# A Nanobody Against a Bacterial DUF4258 Domain-Containing Protein

Target sequence: MSDKAEPLHTIRALIEQKRYRIRIHAVQHMIKEGFTEDDIVSVMQSGRILENYHEEARCLILGYVTTAASSPTPLHVLCDHSNKDAVDIVTPYIPQKPWWRTETKRGRIQ

Starting nanobody: EVQLVESGGGVVQPGGSLRLSCVASRIDVSNSFMAWYRQTPGNQRDWLATIYLFDDTSYADSVKGRFTVSRDNAKNTVYLQMNSLRPEDTALYYCRDKILDYWGQGTLVTVSS

The site combines helical residues (His29, Glu55, Glu56), strands (Tyr53, Arg58, Leu78, Thr91, Tyr93) and loop residues (Trp99, Arg106, Ile109). The binder meets it with all three CDR loops and part of its framework. Numbering is sequential along each chain, without an antibody scheme.

All structures and binding outcomes here are computed, not measured. Each design is built on, and compared with, the best so far, called the working design.

## Serine 32 to leucine

With this CDR1 substitution, the binder is predicted to bind more tightly. Neither side chain makes steady contact with the target, but binder Leu53 now packs against target Trp99, suggesting an indirect effect on loop arrangement. Leu32 is carried forward.

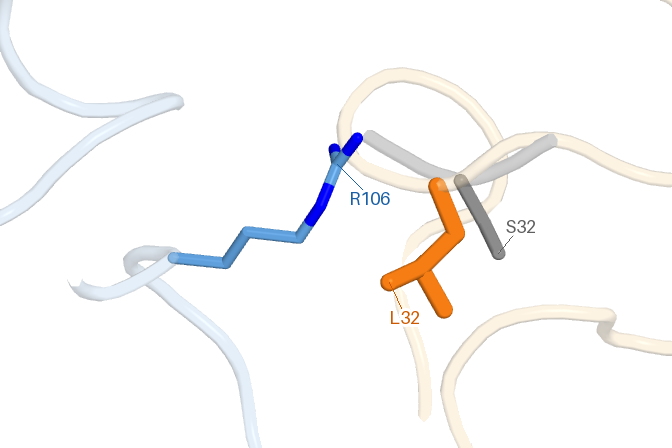
Serine 32 to leucine near target Arg106, with the old side chain gray, the new one orange and target residues blue. The close-ups each come from a single predicted structure, whose polar contacts are dashed; the text follows the consensus of the predictions, so the two can differ.

## Arginine 26 to glutamine and phenylalanine 54 to aspartate

This design is expected to bind more loosely. Binder position 26 only grazes target Gln110 either way. In CDR2, Phe54 lies against target His29, Thr91 and Tyr93, whereas aspartate scarcely reaches the surface, and the pose shifts. Losing the ring is a plausible cause, though the substitutions are not separated.

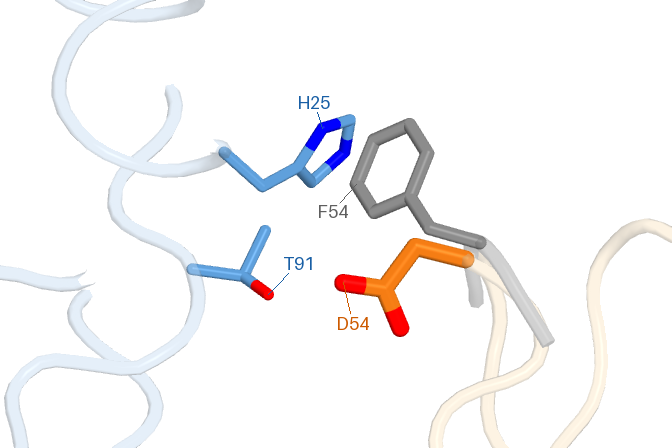
Phenylalanine 54 to aspartate near target His25 and Thr91, with the old binder laid onto the new pose.

## Leucine 53 to aspartate

Carrying this substitution, the binder is predicted to bind worse. Leucine covers target Trp99, while the charged aspartate only brushes target Thr91. Binder Tyr52 and Phe54 also lose packing, so the disturbance appears to spread along CDR2.

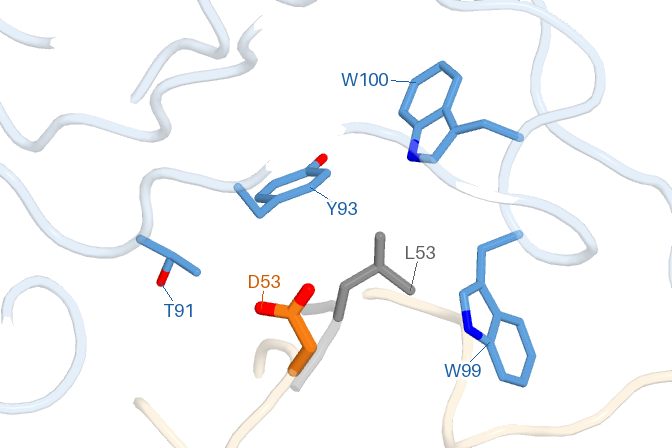
Leucine 53 to aspartate beside target Thr91, Tyr93, Trp99 and Trp100.

## Asparagine 31 to threonine

The modelled association seems to hold. Threonine, also small and polar, preserves both the packing against target Trp99 and the backbone hydrogen bond to target Arg106. The working design retains Asn31.

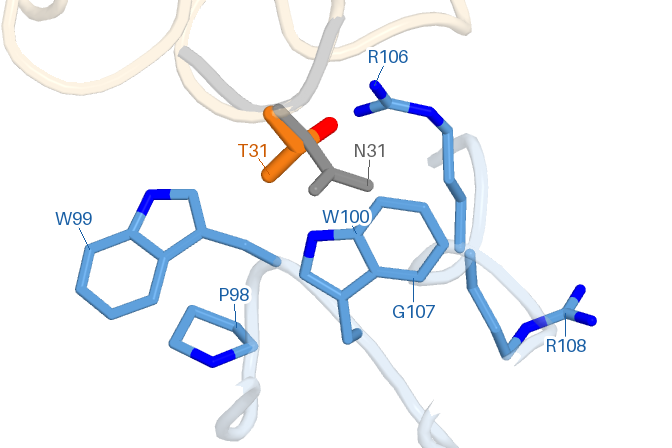
Asparagine 31 to threonine beside target Pro98, Trp99 and Arg106.

## Asparagine 31 to glutamine

Prediction places this design below the working design. Glutamine still meets target Trp99, but the backbone bond to target Arg106 disappears, and binder Tyr52 leaves target Tyr53. The longer side chain may fit less comfortably than asparagine or threonine.

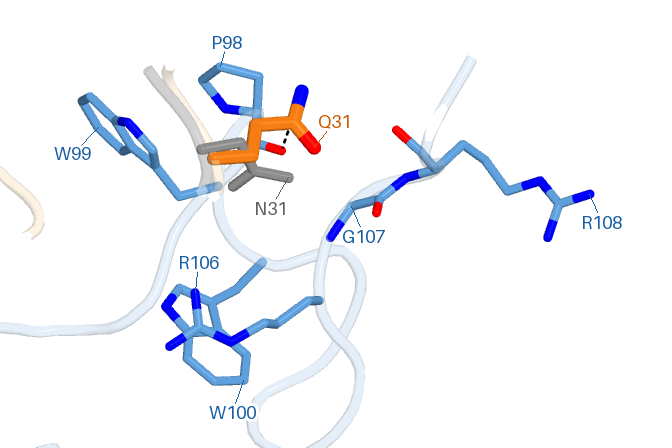
Asparagine 31 to glutamine beside target Pro98, Trp99 and Arg106.

## Tyrosine 52 to valine

The computed affinity declines sharply. Binder Tyr52 spans target Tyr53, Glu56, Arg58 and Leu78, its ring and hydroxyl well suited to a mixed polar and nonpolar patch. Valine, apparently too short, merely grazes the leucine. The salt bridge from binder Arg96 to target Glu55 is also lost.

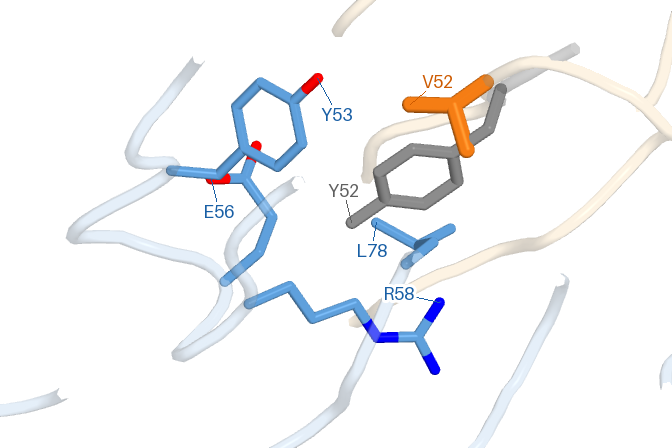
Tyrosine 52 to valine among target Tyr53, Glu56, Arg58 and Leu78.

## Phenylalanine 54 to asparagine

This binder is predicted to hold the target more loosely. Asparagine hydrogen bonds to target His25 but abandons target His29, Thr91 and Tyr93, and neighboring binder Tyr52 and Leu53 lose packing. A small polar group seems a poor exchange for a broad aromatic face.

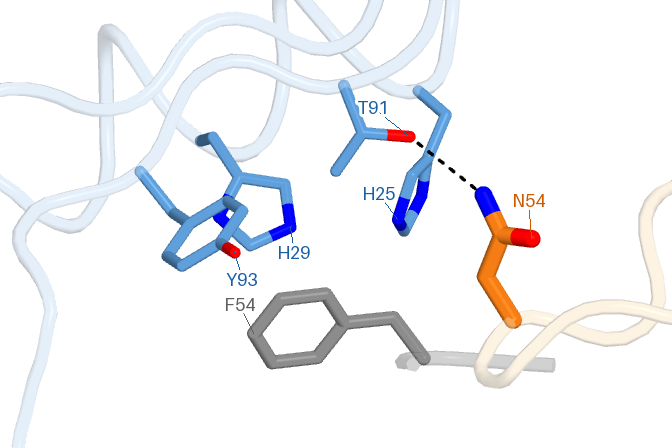
Phenylalanine 54 to asparagine among target His25, His29, Thr91 and Tyr93.

## Leucine 53 to aspartate and leucine 100 to valine

This design is expected to bind more tightly than the working design. Neither new residue contacts the target steadily. The pose shifts: binder Tyr52 gives up some packing but hydrogen bonds to target Arg58, and binder Phe54 moves from target His29 toward His25 and Val90.

Since Asp53 alone is unfavorable, Val100 in CDR3 evidently matters in this combination, although its contacts do not explain how. Both substitutions are carried forward.

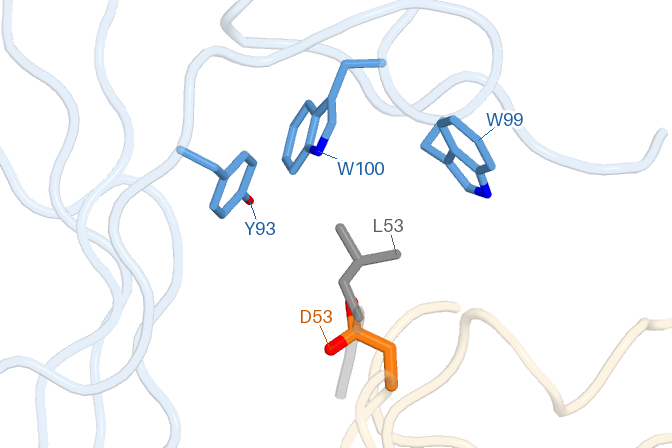
Leucine 53 to aspartate near target Tyr93, Trp99 and Trp100.

## Phenylalanine 54 to leucine

Carrying leucine here, the binder is predicted to bind far worse. Packing against target His25 and Val90 gives way to a glancing touch on target His29, and binder Tyr52 loses its hydrogen bond to target Arg58. Hydrophobicity alone seems insufficient, and the ring's shape probably matters.

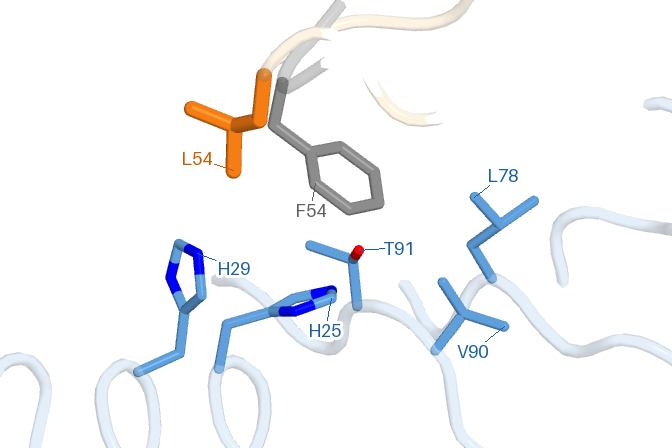
Phenylalanine 54 to leucine among target His25, His29, Val90 and Thr91.

## Aspartate 28 to threonine

The modelled association seems to improve. Aspartate only brushes target Ile109, and threonine makes no steady contact, but the pose shifts again. Binder Val29 now packs against target Pro98 and Trp99, and binder Ile27 against target Arg108, while the recently gained CDR2 contacts lapse. Threonine may help by letting its CDR1 neighbors settle onto the target loop. It joins the working design.

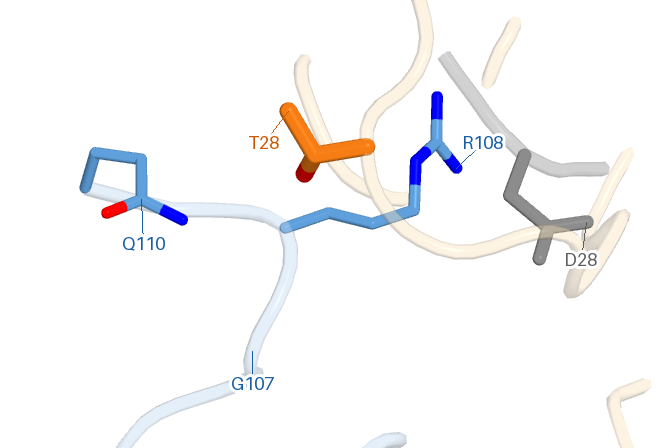
Aspartate 28 to threonine near target Gly107, Arg108 and Gln110, with the old binder laid onto the new pose.

## Isoleucine 99 to methionine

Prediction places this design far below the working design. In CDR3, isoleucine packs against target Arg106 and Arg108, whose long stems offer nonpolar surface. Methionine keeps Arg106 but trades Arg108 for target Glu51, and binder Val29 loses its hold on the target loop. The compact, branched side chain may brace this region better than a flexible one.

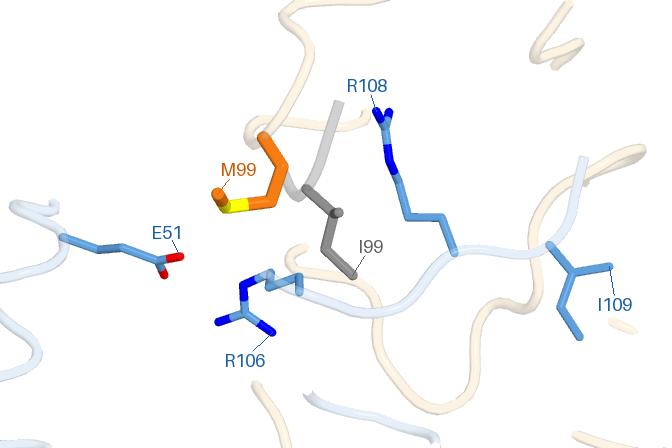
Isoleucine 99 to methionine among target Glu51, Arg106, Arg108 and Ile109.

## Isoleucine 27 to glutamate and threonine 57 to aspartate

The computed affinity declines. Binder Asp57 retains threonine's backbone hydrogen bond to target Arg58. Binder Glu27 loses isoleucine's packing against target Arg108 without forming a salt bridge, and binder Val29 leaves target Pro98. The contacts point toward position 27, but neither substitution is tested alone.

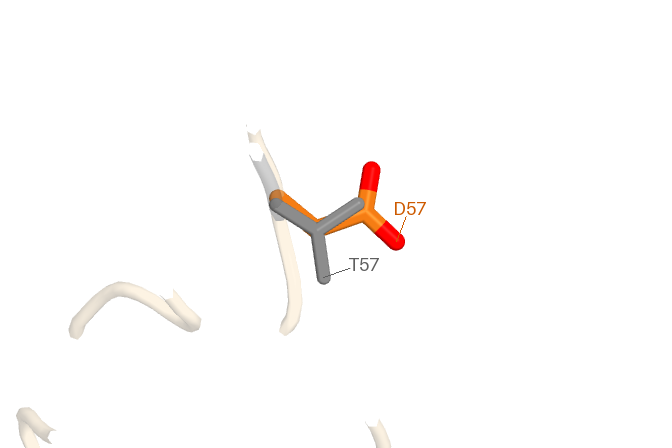
Threonine 57 to aspartate, with no target residue close enough to be drawn.

## Aspartate 53 to glycine and aspartate 56 to alanine

This binder is predicted to bind much more loosely. In the working design's current pose, Asp53 forms a salt bridge with target Arg106, while Asp56 pairs with target Arg23 and Arg58 and packs against target Val90. Glycine and alanine cannot supply these charges, and binder Val29 also loses its packing. Either substitution, or both, could be responsible.

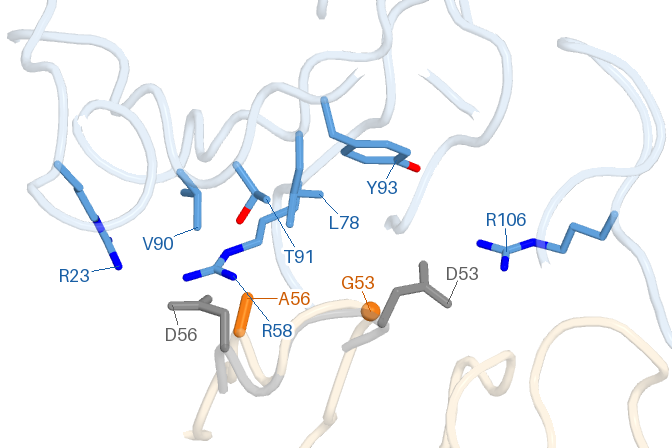
Aspartate 53 to glycine and aspartate 56 to alanine near target Arg23, Arg58, Val90 and Arg106.

## Aspartate 56 to tyrosine

This design is expected to be a much looser binder. Tyrosine packs against target His25 and Thr91 and hydrogen bonds to target His29, but forfeits the salt bridges to target Arg23 and Arg58. New contacts apparently cannot replace a carboxylate beside these arginines.

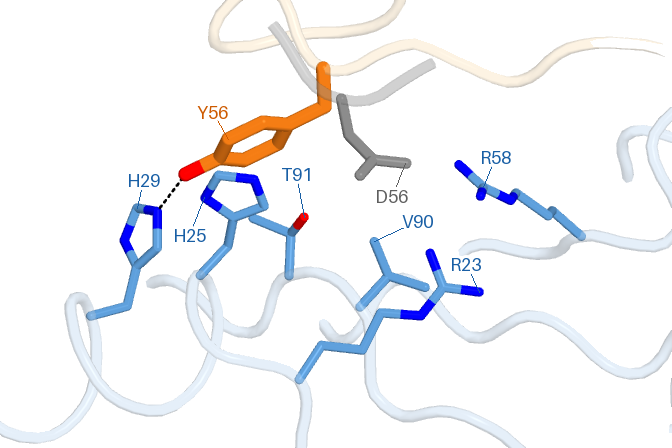
Aspartate 56 to tyrosine among target Arg23, His25, His29, Arg58 and Thr91.

## Threonine 28 to glutamate and valine 29 to phenylalanine

Carrying both, the binder is predicted to bind like the working design. Glutamate only grazes target Gly107. Phenylalanine keeps valine's packing against target Pro98, Trp99 and Arg108 and extends to Gly107, while binder Ser30 gains a backbone hydrogen bond to target Trp99. The extra contact brings no clear net benefit, and neither substitution is kept.

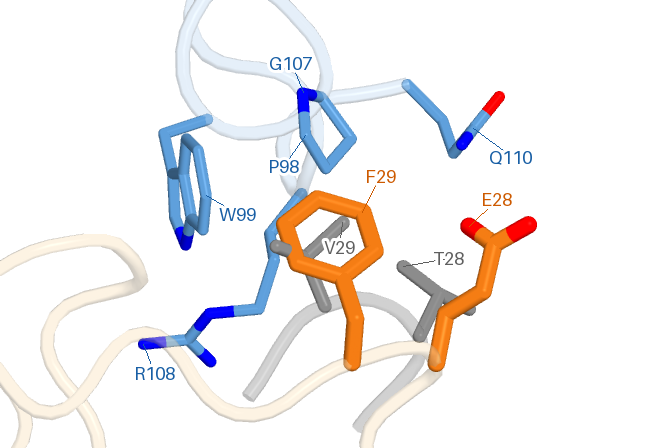
Threonine 28 to glutamate and valine 29 to phenylalanine beside target Pro98, Trp99, Gly107 and Arg108.

## Valine 29 to leucine

The modelled association seems to deteriorate greatly. Leucine keeps none of valine's packing on the target loop, and target Arg108 also loses binder Ile27 and its salt bridge with binder Asp97. Because the larger phenylalanine fits, at least alongside Glu28, shape is a likelier explanation than size.

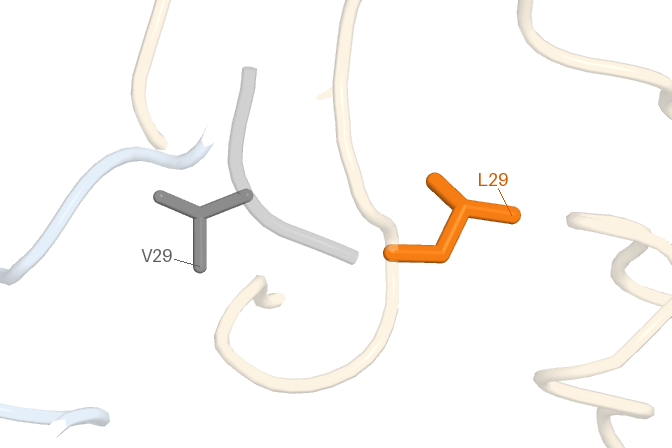
Valine 29 to leucine, with the old binder laid onto the new pose and no target residue close enough to be drawn.

## Threonine 57 to arginine

Prediction places this design level with the working design. The backbone hydrogen bond to target Arg58 fades to a marginal touch, suggesting that it contributes little. Binder Thr57 stays.

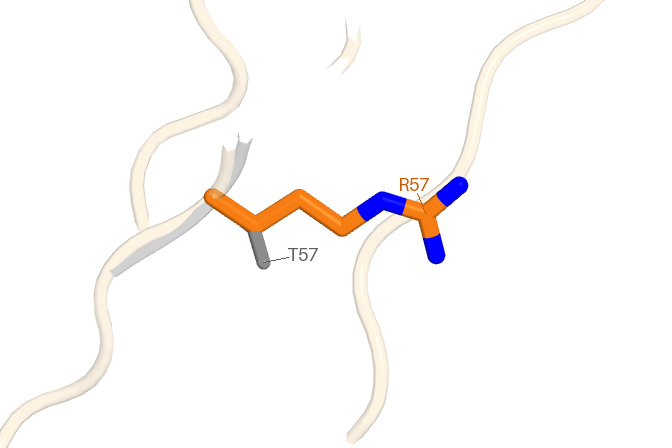
Threonine 57 to arginine, with no target residue close enough to be drawn.

## Phenylalanine 33 to tyrosine

The computed affinity declines steeply. Both rings pack against target Tyr53 and Arg106, so the local contacts do not explain the loss. Elsewhere, binder Ile27 and Val29 lose packing on the target loop, perhaps because accommodating the hydroxyl displaces CDR1.

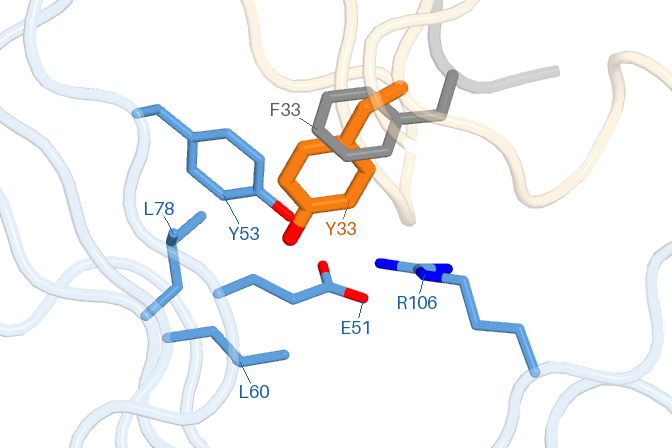
Phenylalanine 33 to tyrosine among target Glu51, Tyr53, Leu78 and Arg106.

## The final design

The best design carries aspartate 28 to threonine, serine 32 to leucine, leucine 53 to aspartate and leucine 100 to valine. It is predicted to bind far better than the starting nanobody, with a confidently modelled interface.

Final sequence: EVQLVESGGGVVQPGGSLRLSCVASRITVSNLFMAWYRQTPGNQRDWLATIYDFDDTSYADSVKGRFTVSRDNAKNTVYLQMNSLRPEDTALYYCRDKIVDYWGQGTLVTVSS

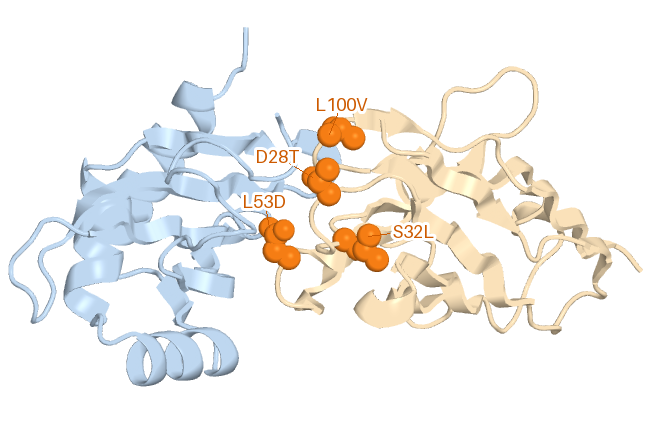
The whole final complex, with the target pale blue, the binder pale orange and side chains that differ from the start as orange spheres.

## What this target wants from a binder

The predictions favor aromatic rings at the binder's center: Tyr52 across target Tyr53, Glu56, Arg58 and Leu78, Phe54 against target His29, Thr91 and Tyr93, and Phe33 against target Tyr53 and Arg106. They disfavor smaller replacements at 52 and 54 and an added hydroxyl at 33.

They also favor matched charges, especially binder Asp56 facing target Arg23 and Arg58. Binder Asp53 pairs with target Arg106, though it is favorable only in the context of other substitutions. Target Glu55 and Glu56 are met by binder Arg96, Lys98, Tyr37, Trp47 and Thr50, none of which is varied here.

The target loop bearing Pro98, Trp99, Arg106 and Arg108 suits closely fitted nonpolar side chains at binder positions 27, 29 and 99, and a short polar one at 31. Leucine at 29, glutamine at 31 and methionine at 99 are best avoided, while position 57 tolerates arginine.

An added contact is no guarantee: binder Lys98 repeatedly gains a salt bridge with target Glu55 in designs predicted to be weaker, as CDR1 packing slips. The predictions favor preserving that packing and exploring positions such as 28, 32 and 100, which appear to tune the fit without steadily touching the target.